The target is a protein from candidate division MSBL1 that contains a translation elongation factor IF5A C-terminal domain. The site was a patch of its beta strands and neighbouring loops, and the binder was a helical minibinder of 63 residues.

Target sequence: MGRESIKIKNLEVGDYVIVNEEPCQVTKKSTSSTDKEGKEKIYVEGLFDGQKRTFVKDMNDEVEAPLMERGCAQILAIIENNAQLIDLESYETFELTIPLDFRGELEEGDEIEYIQALGRKKISKKRG

Starting binder: SLEERARRLLRVLKQLARRMKREGGLTEELILSTIELVKELYPELSDATIREFIREFRRIRRQ

Folding the sequences together gives this model.
């Protein structure tokens, strides 16, 4: 189970954090408007549920960050909106739903990048 | 059509086999397990097409 602790002050936009067991990406970081000294407001978006969340914590508090893994896979088949994939290093096969962002842009034989956090995978980029 | 999908699949599988060979892992066991996956994904493929895929994998291994 890949997670580690990080202090709020060391989070940056684009970094990842676990919120309510969802791996999220930080989209914005700002000082709380009510008590600004040592407090930071963190805006995130869930990687898999797409939900936007916000929390406020002391800059010296810790939160959990997921161990992010990246892989490359090749599309063996597309059946409806699901891609049948094979990882190009381990040759593990798996199925992922094609995100709306990639709808109509992927075809059999394409290589893609995927991210993995807390045992869940998502197509992140078309390589060709 | 099934023919066009099979041709695309064969092209993809050839690329994959060449990658497996470069990494030192294109064993008979891996060839056969890959073929079982193909059969699961495309149960409508003929035995002749499956045998052609096996022959292509073995040929690539020998190169």
């Amino acid at each position: 189970m890949g997670r580690e602790s990080i202090k709020i002050k060391n989070l940056e936009v684009g970094d990842y954090v676990i919120v309510n067991e969802e791996p999220c990406q930080v989209t914005k970081k700002s000082t709380s408007s009510t008590d600004k000294e040592g407090k930071e407001k963190i805006y995130v978006e869930g990687l898999f549920d797409g939900q936007k969340r916000t929390f406020v914590k002391d800059m010296n508090d810790e939160v959990e960050a997921p161990l992010m893994e990246r892989g490359c896979a090749q599309i063996l088949a597309i059946i409806e909106n699901n891609a049948q994939l094979i990882d190009l290093e381990s040759y593990e096969t798996f199925e992922l739903t094609i995100p709306l962002d990639f709808r109509g842009e992927l075809e059999e034989g394409d290589e893609i990048e995927y991210i993995q956090a807390l045992g869940r995978k998502k197509i992140s980029k078309k390589r060709g | 059509s099934l023919e066009e999908r099979a041709r695309r699949l064969l092209r993809v599988l050839k690329q994959l086999a060449r990658r497996m060979k470069r990494e030192g892992g294109l064993t008979e066991e891996l060839i056969l397990s890959t073929i079982e996956l193909v059969k699961e994904l495309y149960p409508e493929l003929s035995d002749a097409t499956i045998r052609e895929f096996i022959r292509e994998f073995r040929r690539i291994r020998r190169q």

All structures and binding outcomes here were computed, not measured.

At the start, the binder's first helix lay across target Gln74, Ile86, Leu88, Tyr91 and Gly109. Its second helix met target Leu76, Gln84 and Thr93, and the following loop reached target Ala77 and Glu108.

## Trial 1: Leu37Gly

For this binder, Leu37Gly was predicted to help binding greatly. The leucine, in the second helix, had rested against target Leu76 and Thr93, whereas glycine only grazed Thr93. Binder Leu9 and Val12 now reached target Leu76, and Val12 also met target Glu108, although binder Arg19 and Glu23 lost hydrogen bonds. Removing the side chain may have let the first helix settle closer. This variant became the current lead.

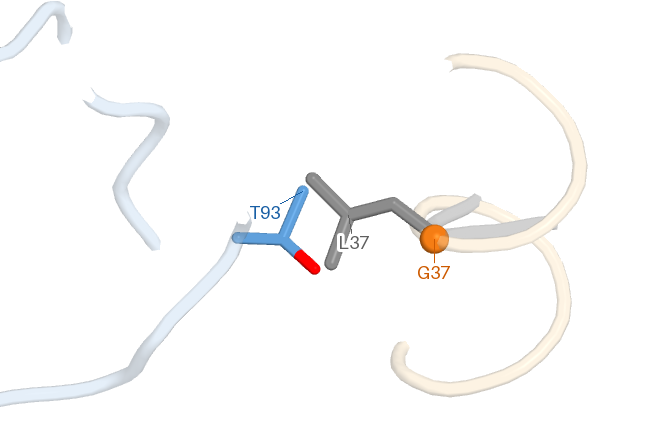
Leu37Gly near target Thr93, with the old binder laid onto the new pose, the old side chain gray, the new one orange and target residues blue. Throughout, dashed lines are the polar contacts of just the one model drawn; the description keeps to bonds found in a majority of the models.

## Trial 2: Leu30Phe

The Leu30Phe variant bound far worse than the current lead, according to the prediction. Either residue at this second-helix position touched target Tyr91, but binder Leu16 now lost its contact with that tyrosine, while binder Thr34 gained one with target Ile86. These shifts do not clearly explain so large a drop.

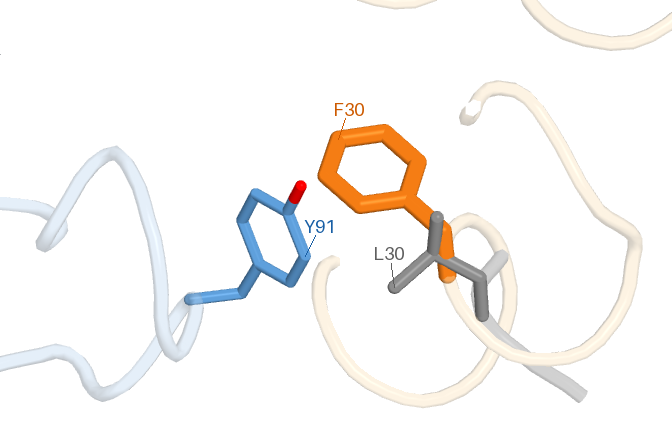
Leu30Phe beside target Tyr91.

## Trial 3: Leu16His

Next came Leu16His, whose computed binding was far weaker than that of the current lead. Leu16, in the first helix, had sat against target Ile86 and Tyr91, and with histidine the binder could not be placed reliably. A polar ring probably suited this hydrophobic patch poorly.

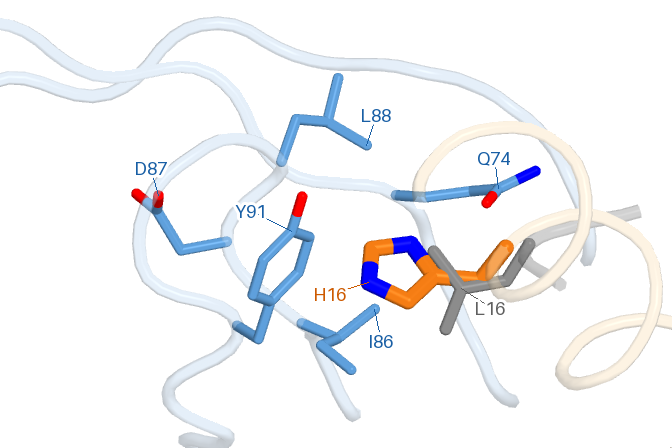
Leu16His among target Gln74, Ile86, Asp87, Leu88 and Tyr91.

## Trial 4: Leu16Lys

With Leu16Lys installed, the design was expected to be a far inferior binder. No trustworthy arrangement of the complex emerged, so there were no new contacts to read. Putting lysine against target Ile86 and Tyr91 would presumably mean stripping water from a charge, which is costly.

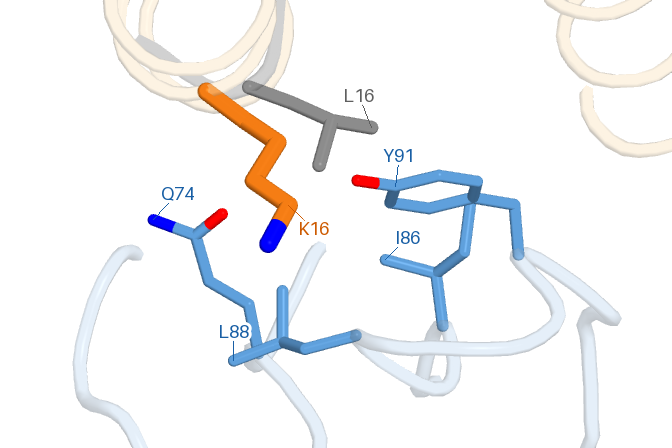
Leu16Lys laid onto the earlier design's pose, with target Gln74, Ile86, Leu88 and Tyr91.

## Trial 5: Leu16Val

Carrying Leu16Val, the binder was predicted to bind better than the current lead. Valine kept the contacts with target Ile86 and Tyr91. Nearby, binder Arg19 traded a salt bridge with target Glu111 for a hydrogen bond to the backbone of target Leu88. A smaller side chain that was still hydrophobic seemed to fit more comfortably, and it was carried forward with Gly37.

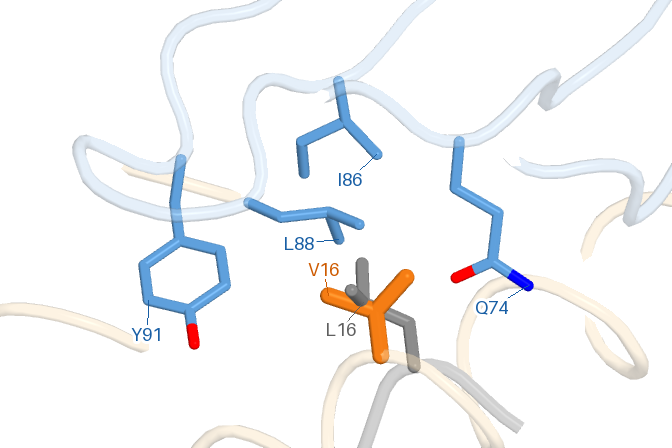
Leu16Val with target Gln74, Ile86, Leu88 and Tyr91.

## Trial 6: Leu13Lys and Gly37Ala

Together, Leu13Lys and Gly37Ala severely hindered predicted binding. In the current lead, Leu13 of the first helix touched target Leu76, and the backbone of Gly37 hydrogen-bonded to target Thr93. The variant's placement was too uncertain to interpret. A charge beside the target leucine or a methyl group at a close backbone approach could have been responsible, but neither mutation was tested alone.

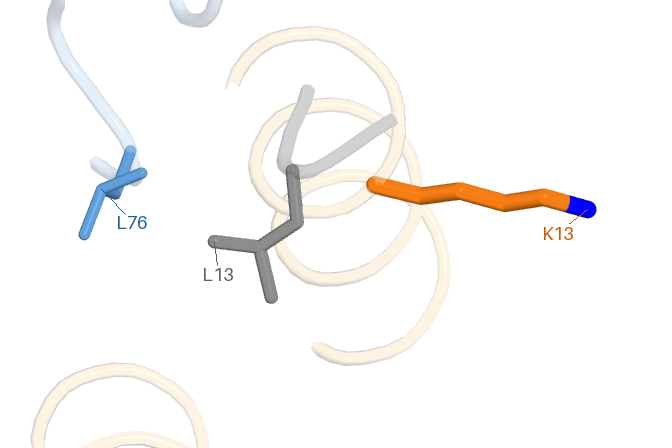
Leu13Lys near target Leu76, with the variant laid onto the earlier design's pose.

## Trial 7: Gly25Lys and Tyr42Arg

The variant with Gly25Lys and Tyr42Arg bound the target better, as modelled. Both positions lay in binder loops. Gly25 had made no lasting contact, and Lys25 only brushed target Glu89 and Tyr91. Arg42 kept the tyrosine's packing and hydrogen bond with target Gln84 but let go of target Ala77.

Elsewhere, binder Leu41 gained contact with target Gln84 and Phe94, and binder Arg19 left the backbone of target Leu88 to lean on target Tyr91. That extra packing may explain the gain, though neither mutation can be credited separately. Both joined the current lead.

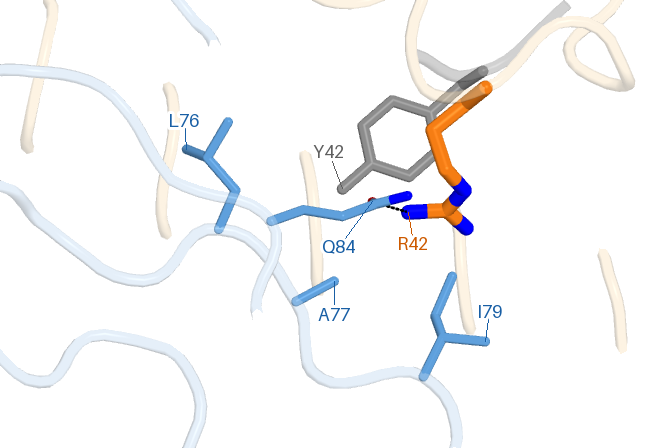
Tyr42Arg with target Leu76, Ala77, Ile79 and Gln84.

## Trial 8: Val12Leu and Val16Phe

This trial paired Val12Leu with Val16Phe, and predicted binding was far weaker than the current lead's. Binder Val12 had nestled among target Gln74, Leu76, Glu108 and Gly109, of which leucine retained only Leu76. Phe16 added target Leu88 to the valine's partners, but binder Arg8, Gln15 and Arg19 all lost interactions. The combined bulk plausibly kept the first helix from seating properly.

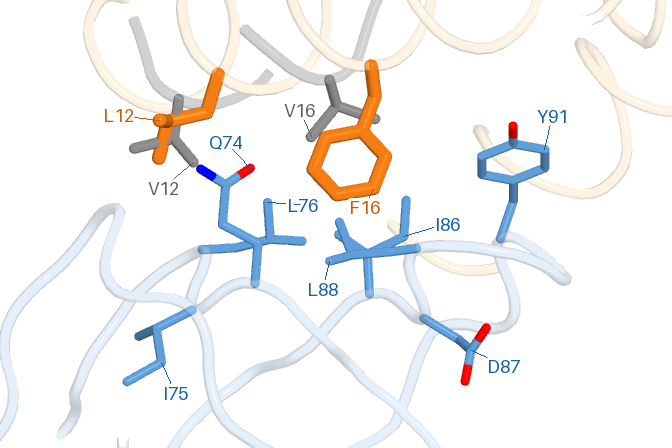
Val12Leu and Val16Phe with target residues including Gln74, Leu76, Ile86, Leu88 and Tyr91.

## Trial 9: Leu30Tyr

With Leu30Tyr in place, the design was computed to be an equivalent binder, so leucine stayed. Tyrosine preserved the contact with target Tyr91. Binder Lys25 engaged that ring and the backbone of target Glu89, perhaps offsetting packing lost by binder Arg8 and Arg19. Phenylalanine had fared much worse in an earlier lead, so ring size alone cannot account for both results.

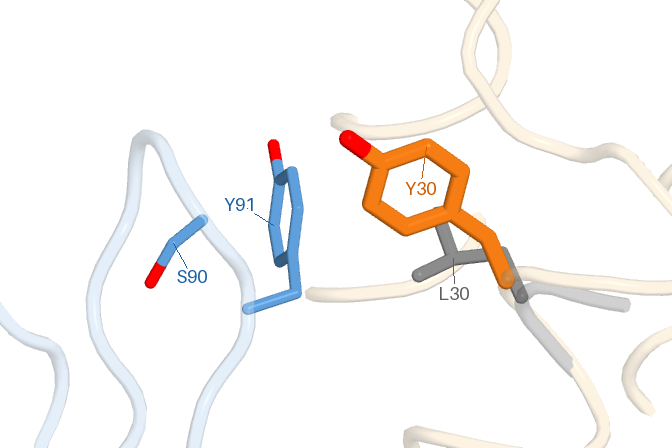
Leu30Tyr beside target Ser90 and Tyr91.

## Trial 10: Leu9Glu and Arg19Ala

Carrying Leu9Glu and Arg19Ala in its first helix, the binder was expected to bind worse than the current lead. Glu9 still touched target Leu76, but brought a charge to a hydrophobic partner. Ala19 gave up the arginine's contacts with target Leu88 and Tyr91, and binder Arg42 lost its hydrogen bond to target Gln84. Either mutation could have caused the decline.

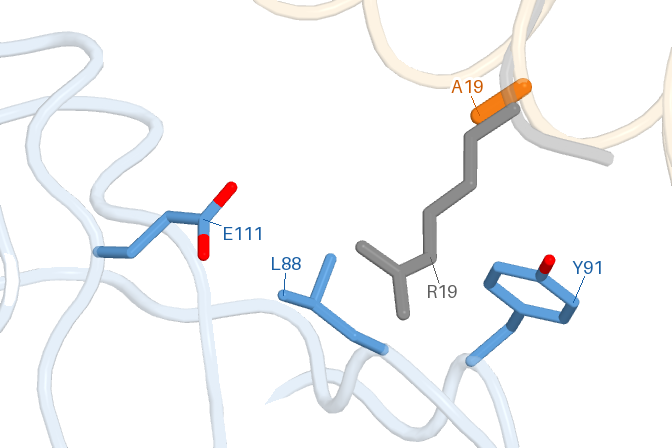
Arg19Ala with target Leu88, Tyr91 and Glu111.

## Trial 11: Val16Lys

For this binder, Val16Lys was predicted to hinder binding badly. Valine had covered target Ile86 and Tyr91, whereas lysine left the binder without a dependable docking position. This echoed Leu16Lys and suggested that the patch still rejected a charge after the loop mutations.

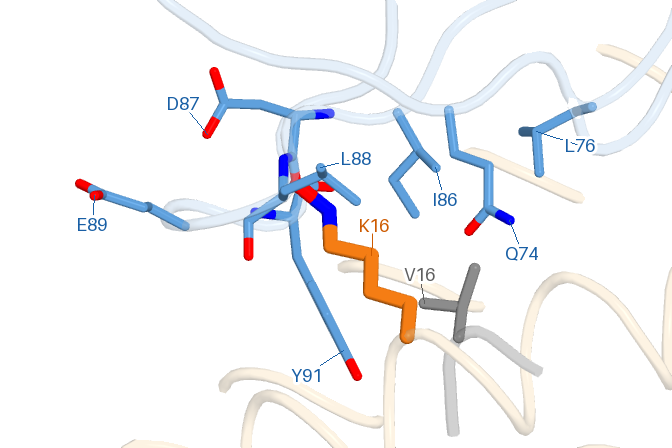
Val16Lys amid target residues including Gln74, Ile86, Leu88 and Tyr91.

## Trial 12: Met20Phe

The Met20Phe variant bound about as well as the current lead in the prediction. Methionine, in the first helix, had touched target Tyr91, and phenylalanine reached target Ile86 too. However, binder Val12 lost target Gln74, and binder Val16 and Arg19 lost target Tyr91. The ring apparently gained contact at its neighbours' expense, and Met20 was kept.

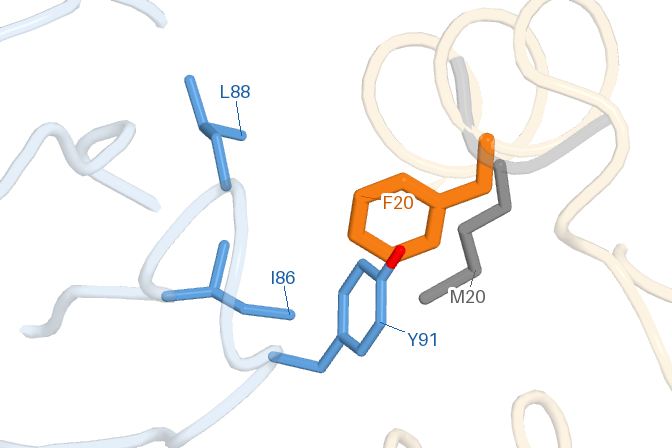
Met20Phe with target Ile86, Leu88 and Tyr91.

## Trial 13: Arg8Ile

For Arg8Ile, modelled binding was on par with that of the current lead. This first-helix position still touched target Glu108 but no longer formed a salt bridge with it. Binder Leu13 met target Leu76 and binder Arg19 bonded to the target backbone, while binder Arg42 lost its hydrogen bond. The salt bridge looked dispensable, though Arg8 remained in the lead.

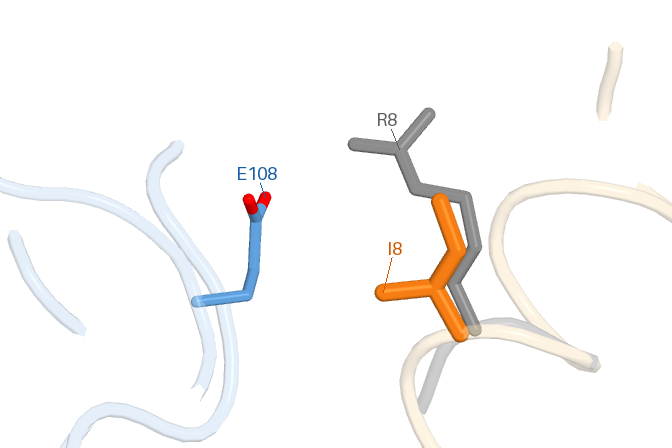
Arg8Ile beside target Glu108.

## Trial 14: Arg42Gly

With Arg42Gly installed, the design was predicted to be an equally good binder. The arginine's packing against target Gln84 disappeared, but glycine hydrogen-bonded to that residue through its backbone, and binder Arg19 bonded to the backbone of target Leu88. A long side chain thus seemed unnecessary in this spot. The lead was unchanged.

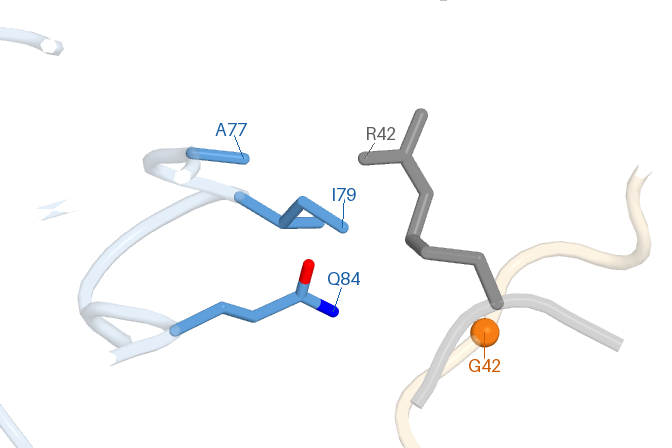
Arg42Gly with target Ala77, Ile79 and Gln84.

## Trial 15: Glu23Asp

Carrying Glu23Asp, the binder was computed to bind like the current lead, which kept its place. Glu23, at the end of the first helix, had hydrogen-bonded to target Tyr91, which the shorter aspartate scarcely reached. New contacts from binder Leu13 to target Leu76 and from binder Arg19 to the backbone of target Leu88 may have compensated.

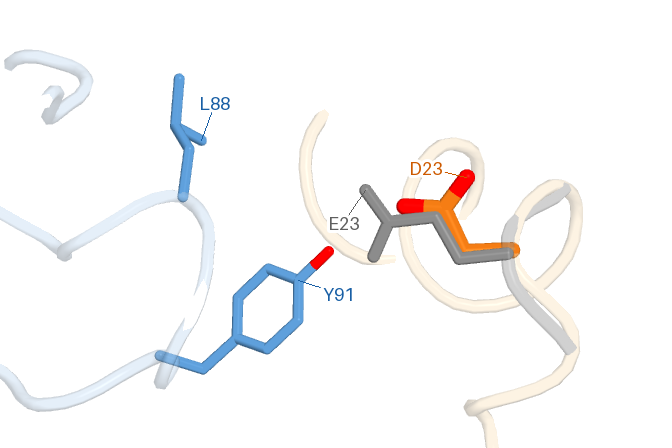
Glu23Asp near target Leu88 and Tyr91.

## Trial 16: Glu23Arg

Glu23Arg was neutral for predicted binding and was not adopted. Arginine replaced the hydrogen bond to target Tyr91 with one to the backbone of target Leu88, plus a salt bridge with target Glu89. Binder Leu13 gained packing and binder Arg19 lost some. Exposed salt bridges often add little because water competes for both partners, which may have applied here.

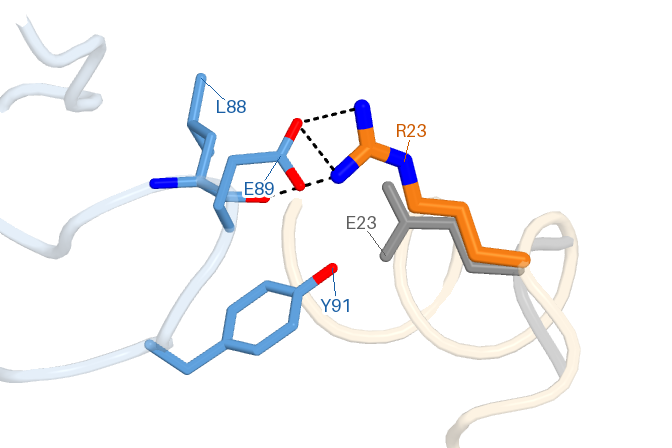
Glu23Arg with target Leu88, Glu89 and Tyr91.

## Trial 17: Glu23Ile

The Glu23Ile variant was expected to bind about equally well, and Glu23 stayed. Isoleucine lay against target Tyr91 without the glutamate's hydrogen bond, while binder Arg19 bonded to that tyrosine and to the backbone of target Leu88. The neighbouring arginine may simply have taken over the polar role.

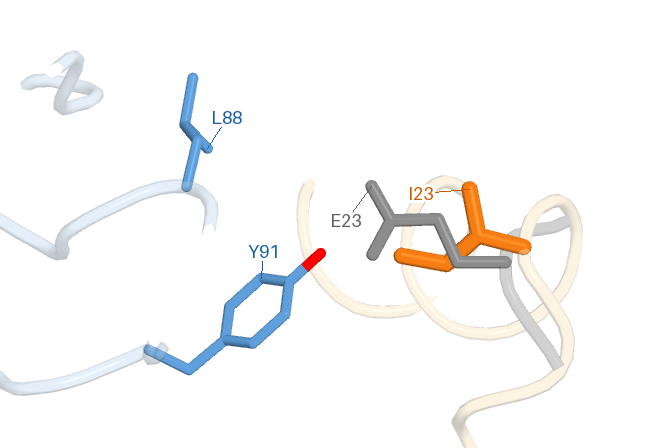
Glu23Ile near target Leu88 and Tyr91.

## What the target wants from a binder

The best design overall came from trial 7. It carried Leu16Val, Gly25Lys, Leu37Gly and Tyr42Arg, had a confidently modelled interface, and was predicted to bind far better than the start.

Final binder: SLEERARRLLRVLKQVARRMKREGKLTEELILSTIEGVKELRPELSDATIREFIREFRRIRRQ

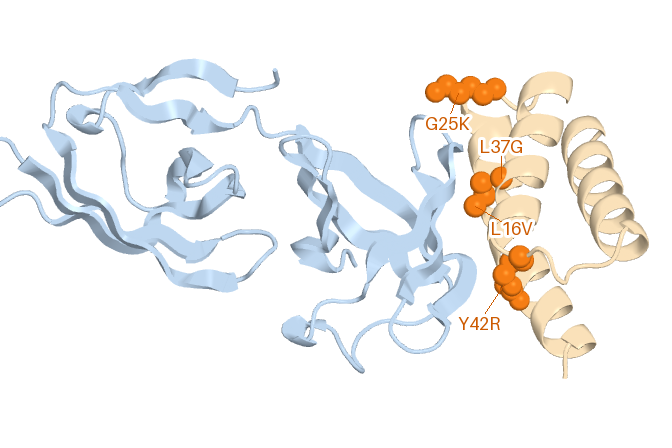
The whole final complex, with the target pale blue, the binder pale orange and the side chains that differ from the start as orange spheres.

The predictions favored compact hydrophobic residues against the target's strands. Valine did best at binder position 16, facing target Ile86 and Tyr91, while binder Val12 covered the area around target Leu76. At binder position 37, glycine was much preferred to leucine, probably because it let the backbone approach target Thr93. Around this core, binder Arg19, Met20 and Leu30 surrounded target Tyr91, binder Gln15 hydrogen-bonded to target Gln74, and binder Leu41 lay against target Gln84, Thr93 and Phe94.

The edges were more forgiving: binder position 8 accepted isoleucine, 42 accepted glycine, and 23 accepted either charge or a hydrophobic residue. The predictions argued most clearly against histidine or lysine at binder position 16, and against phenylalanine at 30 in the one lead where it was tried. Paired mutations also counselled against enlarging 12 and 16 together, or putting a charge at 9 or 13 alongside changes at 19 or 37, respectively. Overall, predicted binding was best with a close-fitting, uncharged centre of small side chains.